# Nanobody variants against a translation elongation factor-like protein

The target was a translation elongation factor-like protein from unclassified Chloroflexota, possibly a single domain of it.

Target sequence: MEGYQYVGVVTHYFDRIGVAVILLNDVLYVDDWVLFYGPRTEFEQQVISMQMNHQGVDRGEPGDEIAIKVDEPVREGDEVYLLLDQQQ

Starting nanobody (VHH), numbered sequentially along the chain: EVQLVESGGGLVQAGGSLRLSCVASGITIEDSFLAWYRQPPGNERDWVATIRGERAYYADSVKGRFTVSRDNAKNTLYLQMNSLEPEDTATYYCWDSYNRIWGQGTLVTVSS

Backbone model:
Amino acid sequence: MEGYQYVGVVTHYFDRIGVAVILLNDVLYVDDWVLFYGPRTEFEQQVISMQMNHQGVDRGEPGDEIAIKVDEPVREGDEVYLLLDQQQ
Amino acid sequence: EVQLVESGGGLVQAGGSLRLSCVASGITIEDSFLAWYRQPPGNERDWVATIRGERAYYADSVKGRFTVSRDNAKNTLYLQMNSLEPEDTATYYCWDSYNRIWGQGTLVTVSS
Repeated sequence: MEGYQYVGVVTHYFDRIGVAVILLNDVLYVDDWVLFYGPRTEFEQQVISMQMNHQGVDRGEPGDEIAIKVDEPVREGDEVYLLLDQQQ
Repeated sequence: EVQLVESGGGLVQAGGSLRLSCVASGITIEDSFLAWYRQPPGNERDWVATIRGERAYYADSVKGRFTVSRDNAKNTLYLQMNSLEPEDTATYYCWDSYNRIWGQGTLVTVSS
């Protein structure tokens, strides 16, 4: 609950390749940990890579649509949260 | 106790418009993560729109036709639906992601 920051919403999911497209509301970096959270979705993962316009990028900005590989299936409308307390 | 109550559904002809309301209690809608979903007959619930702060997000199938908004004074979330098509026929639900609460739903039937 506490320690999460809303960063976006899943707008598309390509199940054959395990890729989610996220429309960002806040900045997100490669290596960040995120929570996917929706009516039937709840899991955390690290952002291993990020693509925008078929190009690898290191970060996404508010308003960008980015693609990331997801560890588990997601659905359109699932929310994406940044885990803030990852600096042990 | 958190409750969400949808209203405004009904029968409408294709091309028509309808405004749905979701009245919240037990939460302050301004601080909440609210969304509209819809369930076509015999199908799973599909995402329609999300409002977060001052930003709204839409499924491709409704973009440009539907507008989500809220009235903080009335603690109410709205969905303005324009240019309705038969494919928009569904029960529409309000969803609060933080508390994981659904409303009871309001039925929209779009006739051709």

All structures and binding effects were predicted from computer models of the interface, and none was measured.

## Y98Q

Adding Y98Q to the starting binder was predicted to tighten binding. In CDR3, Y98 had rested against target M1, whereas the smaller, more polar glutamine only grazed it. The contacts did not explain the gain, although they suggested that an aromatic ring beside the target's N-terminus was dispensable. This variant became the template, the design on which further edits were made.

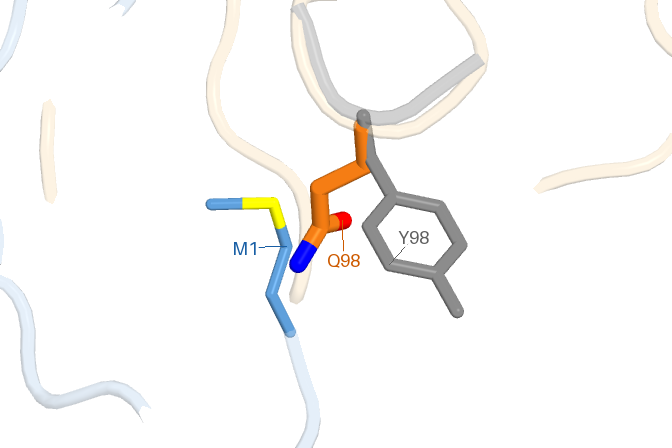
Y98Q beside target M1, with the old side chain in gray, the new one in orange and the target in blue. Only one of the repeated predictions is pictured each time, with dashes for its possible hydrogen bonds; a bond that most other predictions lack is treated as absent in the text.

## R52L+Y57L

With R52L+Y57L, the binder was expected to bind worse than the template. Both positions lie in CDR2. L52 kept the arginine's contact with target Y6 and also reached target N25. L57 still met target V9 and L23 but could not make the tyrosine's hydrogen bond to N25. Elsewhere, binder S97 gained a contact with target Y37. The cost could not be assigned to either edit alone, and neither was kept.

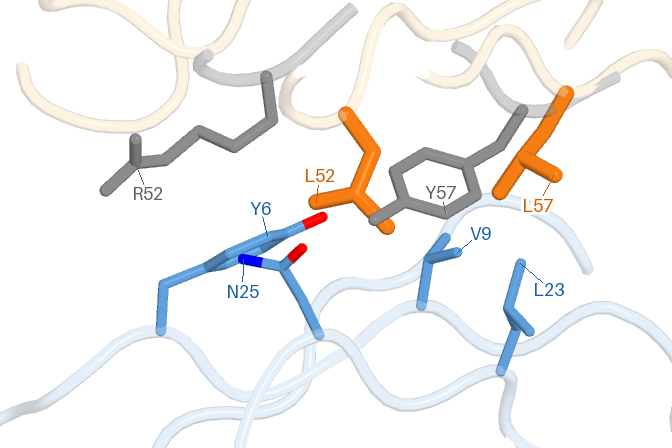
R52L+Y57L with target Y6, V9, L23 and N25.

## R52M+S97N

R52M+S97N improved the binder's predicted affinity. Methionine preserved the contact between position 52 and target Y6, without the arginine's charge. In CDR3, S97 had hydrogen-bonded to target E79. N97 retained that bond, added one to the backbone of target Y37 and lay against both residues, plausibly because its amide reaches farther and can both donate and accept.

A salt bridge from binder E44 to target R75 was lost, as was a hydrogen bond from binder R100 to target Y37. This comparison did not separate the two edits, and both entered the template.

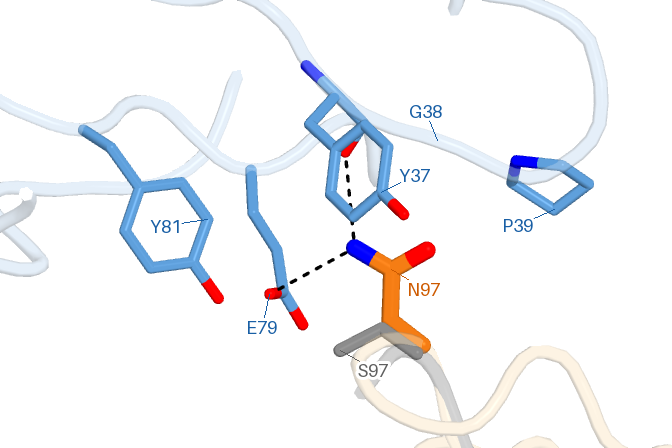
S97N with target Y37, G38, P39, E79 and Y81.

## Y57F

The Y57F variant was modelled as binding about as tightly as the template. Removing the hydroxyl ended the hydrogen bond to target N25, but the ring stayed against target V9 and L23 and also touched N25. The bond therefore appeared to contribute little on balance. The template kept Y57.

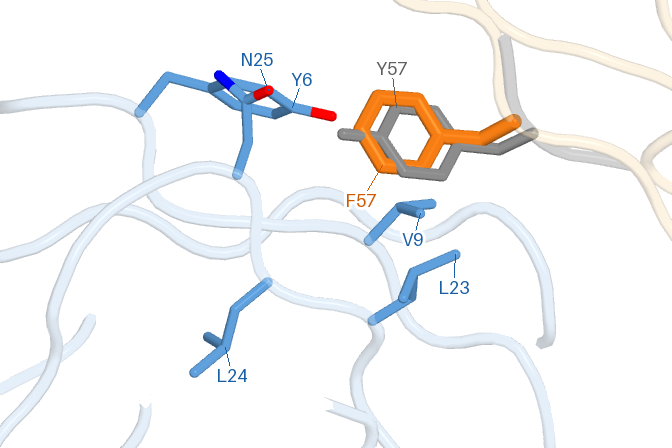
Y57F with target Y6, V9, L23, L24 and N25.

## R100W

Under R100W, the predicted interface became much weaker. R100, in CDR3, had lain along target Y37 and hydrogen-bonded to the backbone of target G38 and P39. Tryptophan instead contacted target M1, L35, Y37 and Y81, with a hydrogen bond to Y81, and the binder shifted position.

Binder F33 and M52 now touched target N25, and binder R45 touched target P39. However, binder Y57 lost its contact with V9 and its bond to N25, and binder D60 lost its bond to target H12. The new contacts apparently did not make up for the lost backbone bonds and the displacement. The edit was discarded.

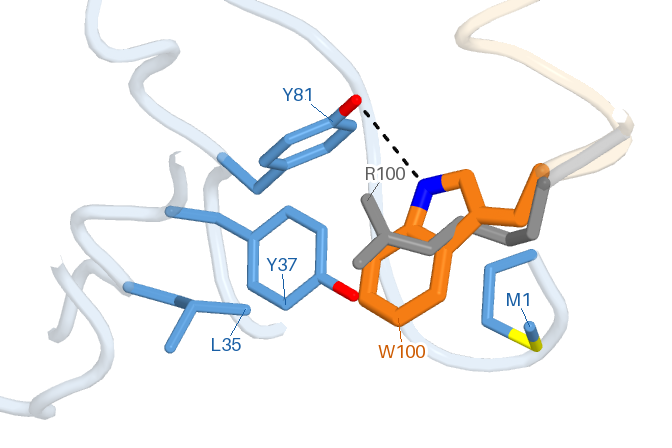
R100W with target M1, L35, Y37 and Y81, the old binder laid onto the new pose.

## R100Y

R100Y was computed to be strongly destabilizing for binding. The variant could not be placed reliably on the target, so no contacts could be assigned to Y100. A tyrosine probably could not stand in for the guanidinium group, which is well suited to donating hydrogen bonds to backbone carbonyls such as those of target G38 and P39. R100 was retained.

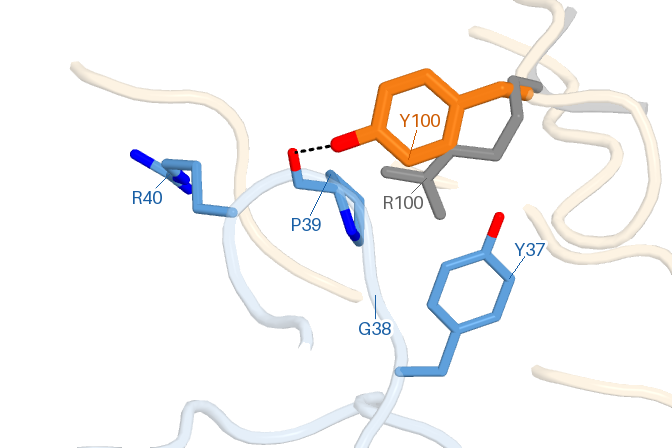
R100Y with target Y37, G38, P39 and R40.

## N97H

Introducing N97H was predicted to weaken binding greatly. N97 had linked the backbone of target Y37 to target E79, whereas the histidine variant gave no dependable binding arrangement. Histidine can also form hydrogen bonds, but its larger, rigid ring may not have matched the spacing of these partners. The template was unchanged.

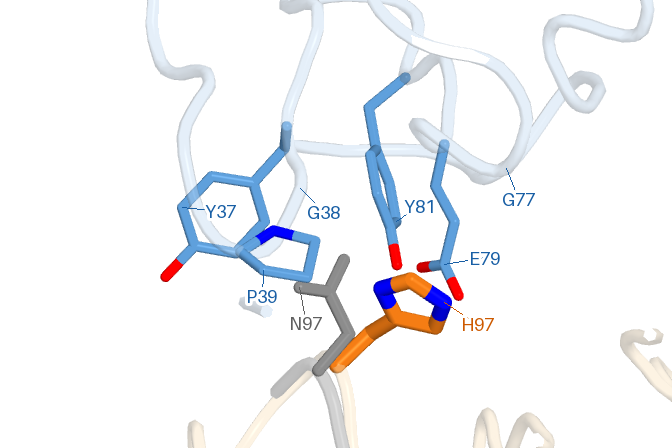
N97H with target Y37, G38, P39, G77, E79 and Y81, the variant laid onto the earlier design's pose.

## F33R

If F33R was made, the binder was expected to bind far worse. F33, in CDR1, had sat against target Y6 and Y81. Arginine left these aromatic residues and formed a salt bridge with target D32 in a shifted complex, where binder Y57 also lost its hydrogen bond to target N25. A long, charged side chain seemed a poor substitute for nonpolar contact here, even with a new ion pair. The edit was not adopted.

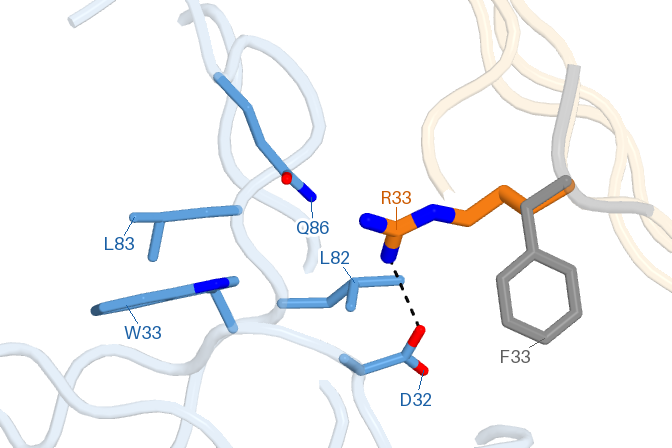
F33R with target D32, W33, L82, L83 and Q86, the old binder laid onto the new pose.

## Y57K

Y57K sharply lowered the binder's predicted affinity. Lysine remained against target V9 and L23 but lost the hydrogen bond to target N25. Since Y57F had lost that bond without penalty, the contacts alone did not account for the drop. A positive charge may have been poorly tolerated at this site. Y57 stayed in the template.

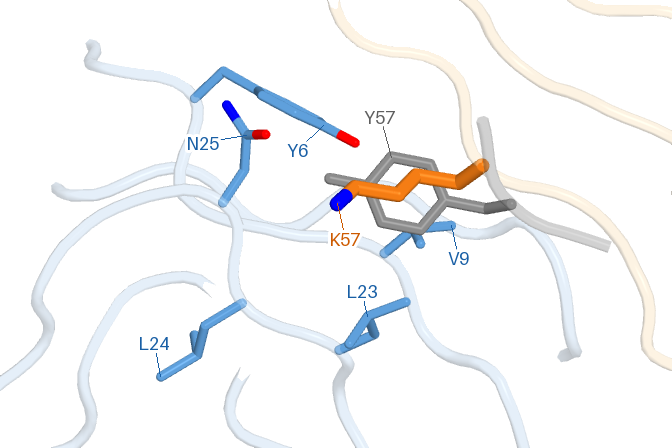
Y57K with target Y6, V9, L23, L24 and N25.

## N97K

The N97K variant was modelled as a much looser binder than the template. Its position on the target was uncertain, leaving no counterpart to the asparagine's bonds with target Y37 and E79. Although lysine could in principle pair with E79, it was perhaps too long for a site that suited a short amide. It was not carried forward.

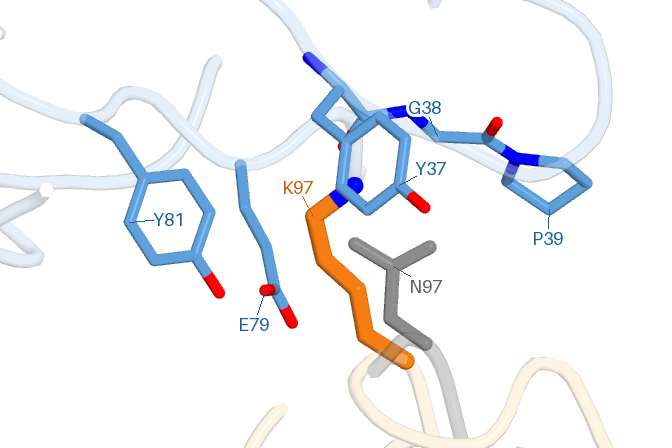
N97K with target Y37, G38, P39, E79 and Y81, the variant laid onto the earlier design's pose.

## N97D

Under N97D, the interface was predicted to become far weaker. Again, no trustworthy model of the complex emerged. Aspartate has nearly the shape of asparagine, but it lacks the amide's hydrogen-bond donor and would bring a negative charge next to target E79. This suggested that chemistry mattered here as well as size. N97 was kept.

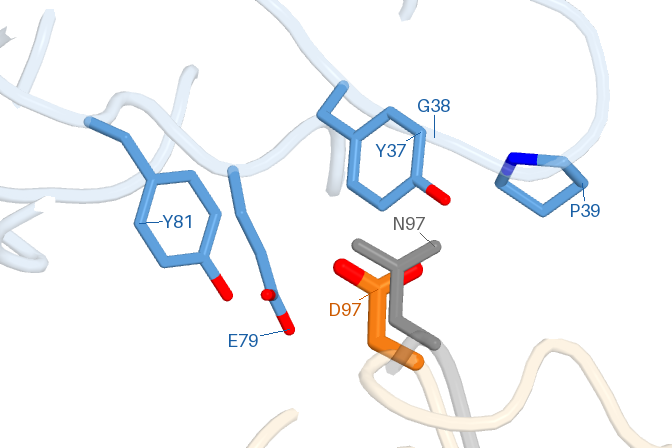
N97D with target Y37, G38, P39, E79 and Y81, the variant laid onto the earlier design's pose.

## F33I

F33I was computed to stabilize binding. Isoleucine stayed against target Y6 but gave up the phenylalanine's contact with target Y81, which now formed a hydrogen bond with binder Q98. The smaller side chain may have made room for that bond while preserving the nonpolar character that F33R had removed. This variant became the template.

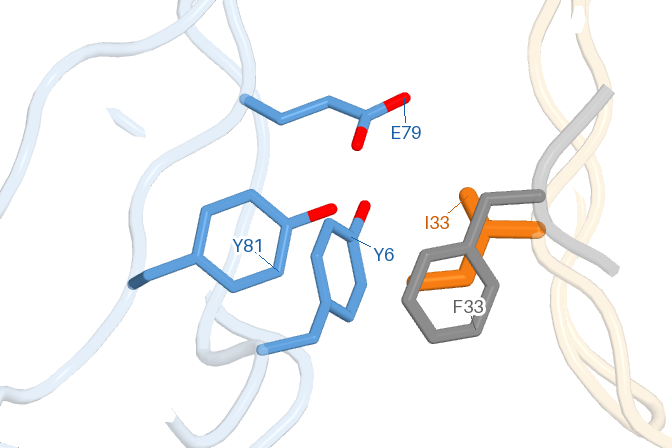
F33I with target Y6, E79 and Y81.

## N97S

Adding N97S, which restored the starting residue, was predicted to weaken binding. Serine still touched target Y37 and hydrogen-bonded to target E79, but it made no bond to the Y37 backbone. Contacts of binder W47 with target T11 and of binder Q98 with target M1 also disappeared. The reversion showed a predicted benefit of N97 itself in this template, likely through its bridging of Y37 and E79. The asparagine remained.

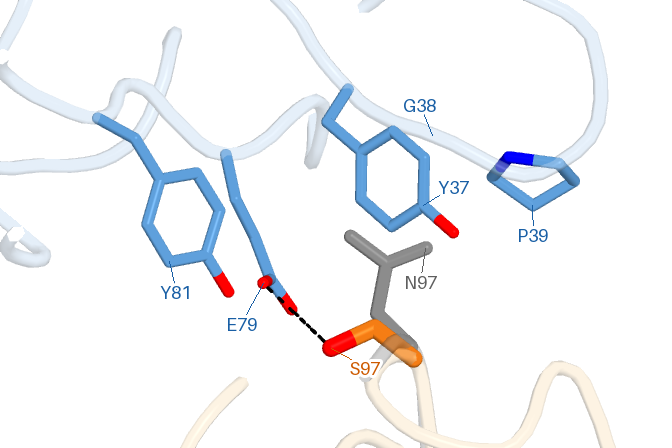
N97S with target Y37, G38, P39, E79 and Y81.

## W95F

With W95F, the binder was expected to bind worse. Both aromatic residues at this CDR3 position lay against target P39, and the variant even gained a hydrogen bond to target Y37 and a salt bridge to target E42, both from binder R100. The contacts thus offered no clear reason for the loss, although the larger indole may have covered the proline more fully. The template kept W95.

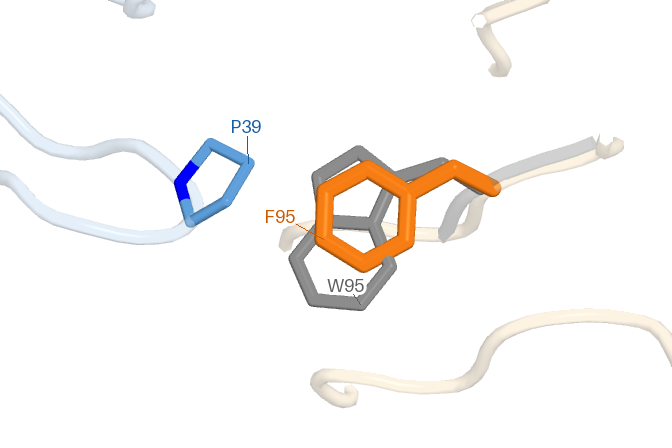
W95F with target P39.

## Y57E

Y57E left the binder's predicted affinity about the same. Glutamate maintained contact with target V9 and L23, presumably through its methylene groups, but neither touched nor hydrogen-bonded to target N25. Neither the ring nor that bond therefore seemed essential. The contacts did not explain why glutamate was tolerated when lysine, in an earlier template, was not, though the sign of the charge may have mattered. The edit was not taken up.

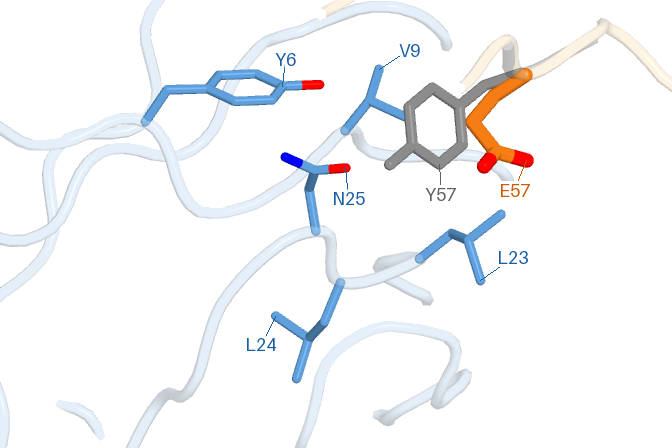
Y57E with target Y6, V9, L23, L24 and N25.

## R100G

The R100G variant was modelled as binding far more loosely than the template. Glycine had no persistent contact with the target, giving up the arginine's interactions with target Y37, G38 and P39. Binder R45 gained a backbone hydrogen bond with target R40, and binder R55 reached target P62, while binder Y57 lost its packing against target N25 and binder Q98 its bond to target Y81.

Because removing the side chain was costly too, bulk alone seemed unlikely to explain the aromatic variants, and the arginine's own interactions were the likelier reason. R100 was retained.

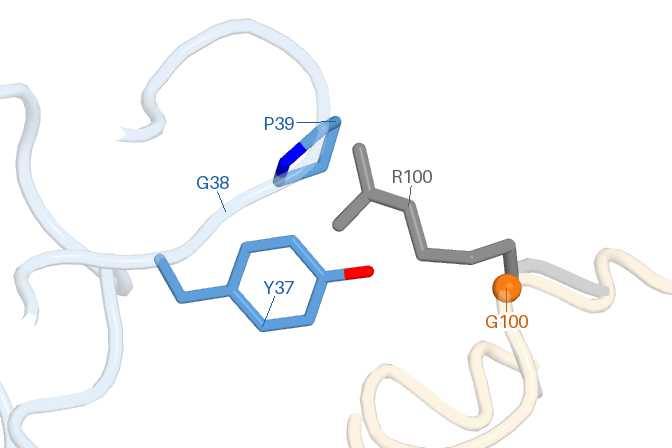
R100G with target Y37, G38 and P39.

## Q98I+R100F

Under Q98I+R100F, the predicted interface became much weaker. The variant did not settle into a credible complex. Neither new CDR3 side chain could reproduce the template's hydrogen bonds, from Q98 to target Y81 and from R100 to the backbone of target G38 and P39. The result agreed with the other replacements of R100, but the effect of Q98I could not be separated. Neither edit was kept.

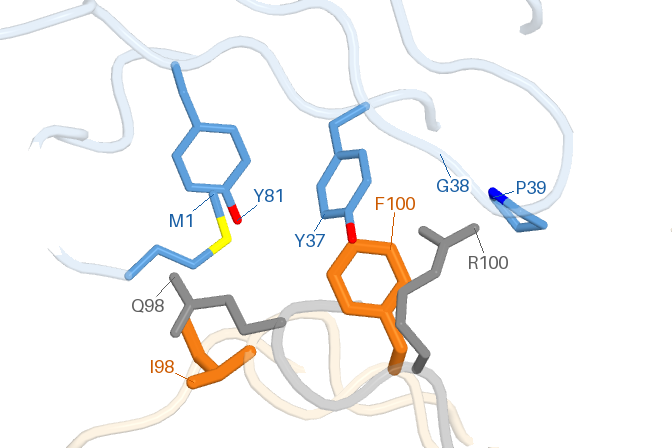
Q98I+R100F with target M1, Y37, G38, P39 and Y81, the variant laid onto the earlier design's pose.

## Final design

The best design carried F33I+R52M+S97N+Y98Q. It was predicted to bind far better than the starting nanobody, and its interface was modelled with confidence.

Final sequence: EVQLVESGGGLVQAGGSLRLSCVASGITIEDSILAWYRQPPGNERDWVATIMGERAYYADSVKGRFTVSRDNAKNTLYLQMNSLEPEDTATYYCWDNQNRIWGQGTLVTVSS

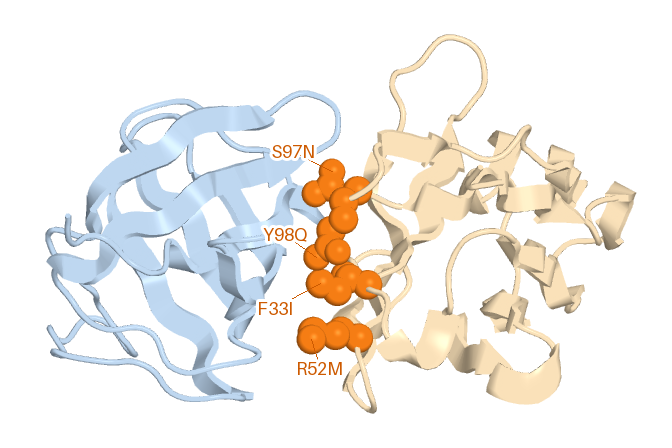
The whole final complex, with the target in pale blue, the binder in pale orange and the side chains that differ from the start as orange spheres.

## What the predictions favored

The predictions favored a CDR3 that hydrogen-bonded to the target backbone from Y37 to P39. This called for arginine at binder position 100 and a short, neutral amide at 97, where asparagine also engaged target E79. Tryptophan was preferred to phenylalanine at 95, against target P39, and glutamine to tyrosine at 98, near target M1 and Y81.

Against target Y6, a compact hydrophobic residue was favored at binder position 33. Methionine at 52 suited the same patch but was never tested alone. Position 57, over target V9 and L23, accepted tyrosine, phenylalanine or glutamate.

The framework also contributed, although it was not varied. Binder W47 contacted target V9, T11, E76 and G77, and binder Y37 and W102 contacted target P39, with binder Y37 also bonding to the target G77 backbone. Binder E44 paired with target R40, and binder D60 hydrogen-bonded to target H12.

The predictions argued most strongly against aromatic residues or glycine at binder position 100, histidine or a charged residue at 97, arginine at 33 and lysine at 57. New contacts gained in a shifted binding position did not compensate for those given up.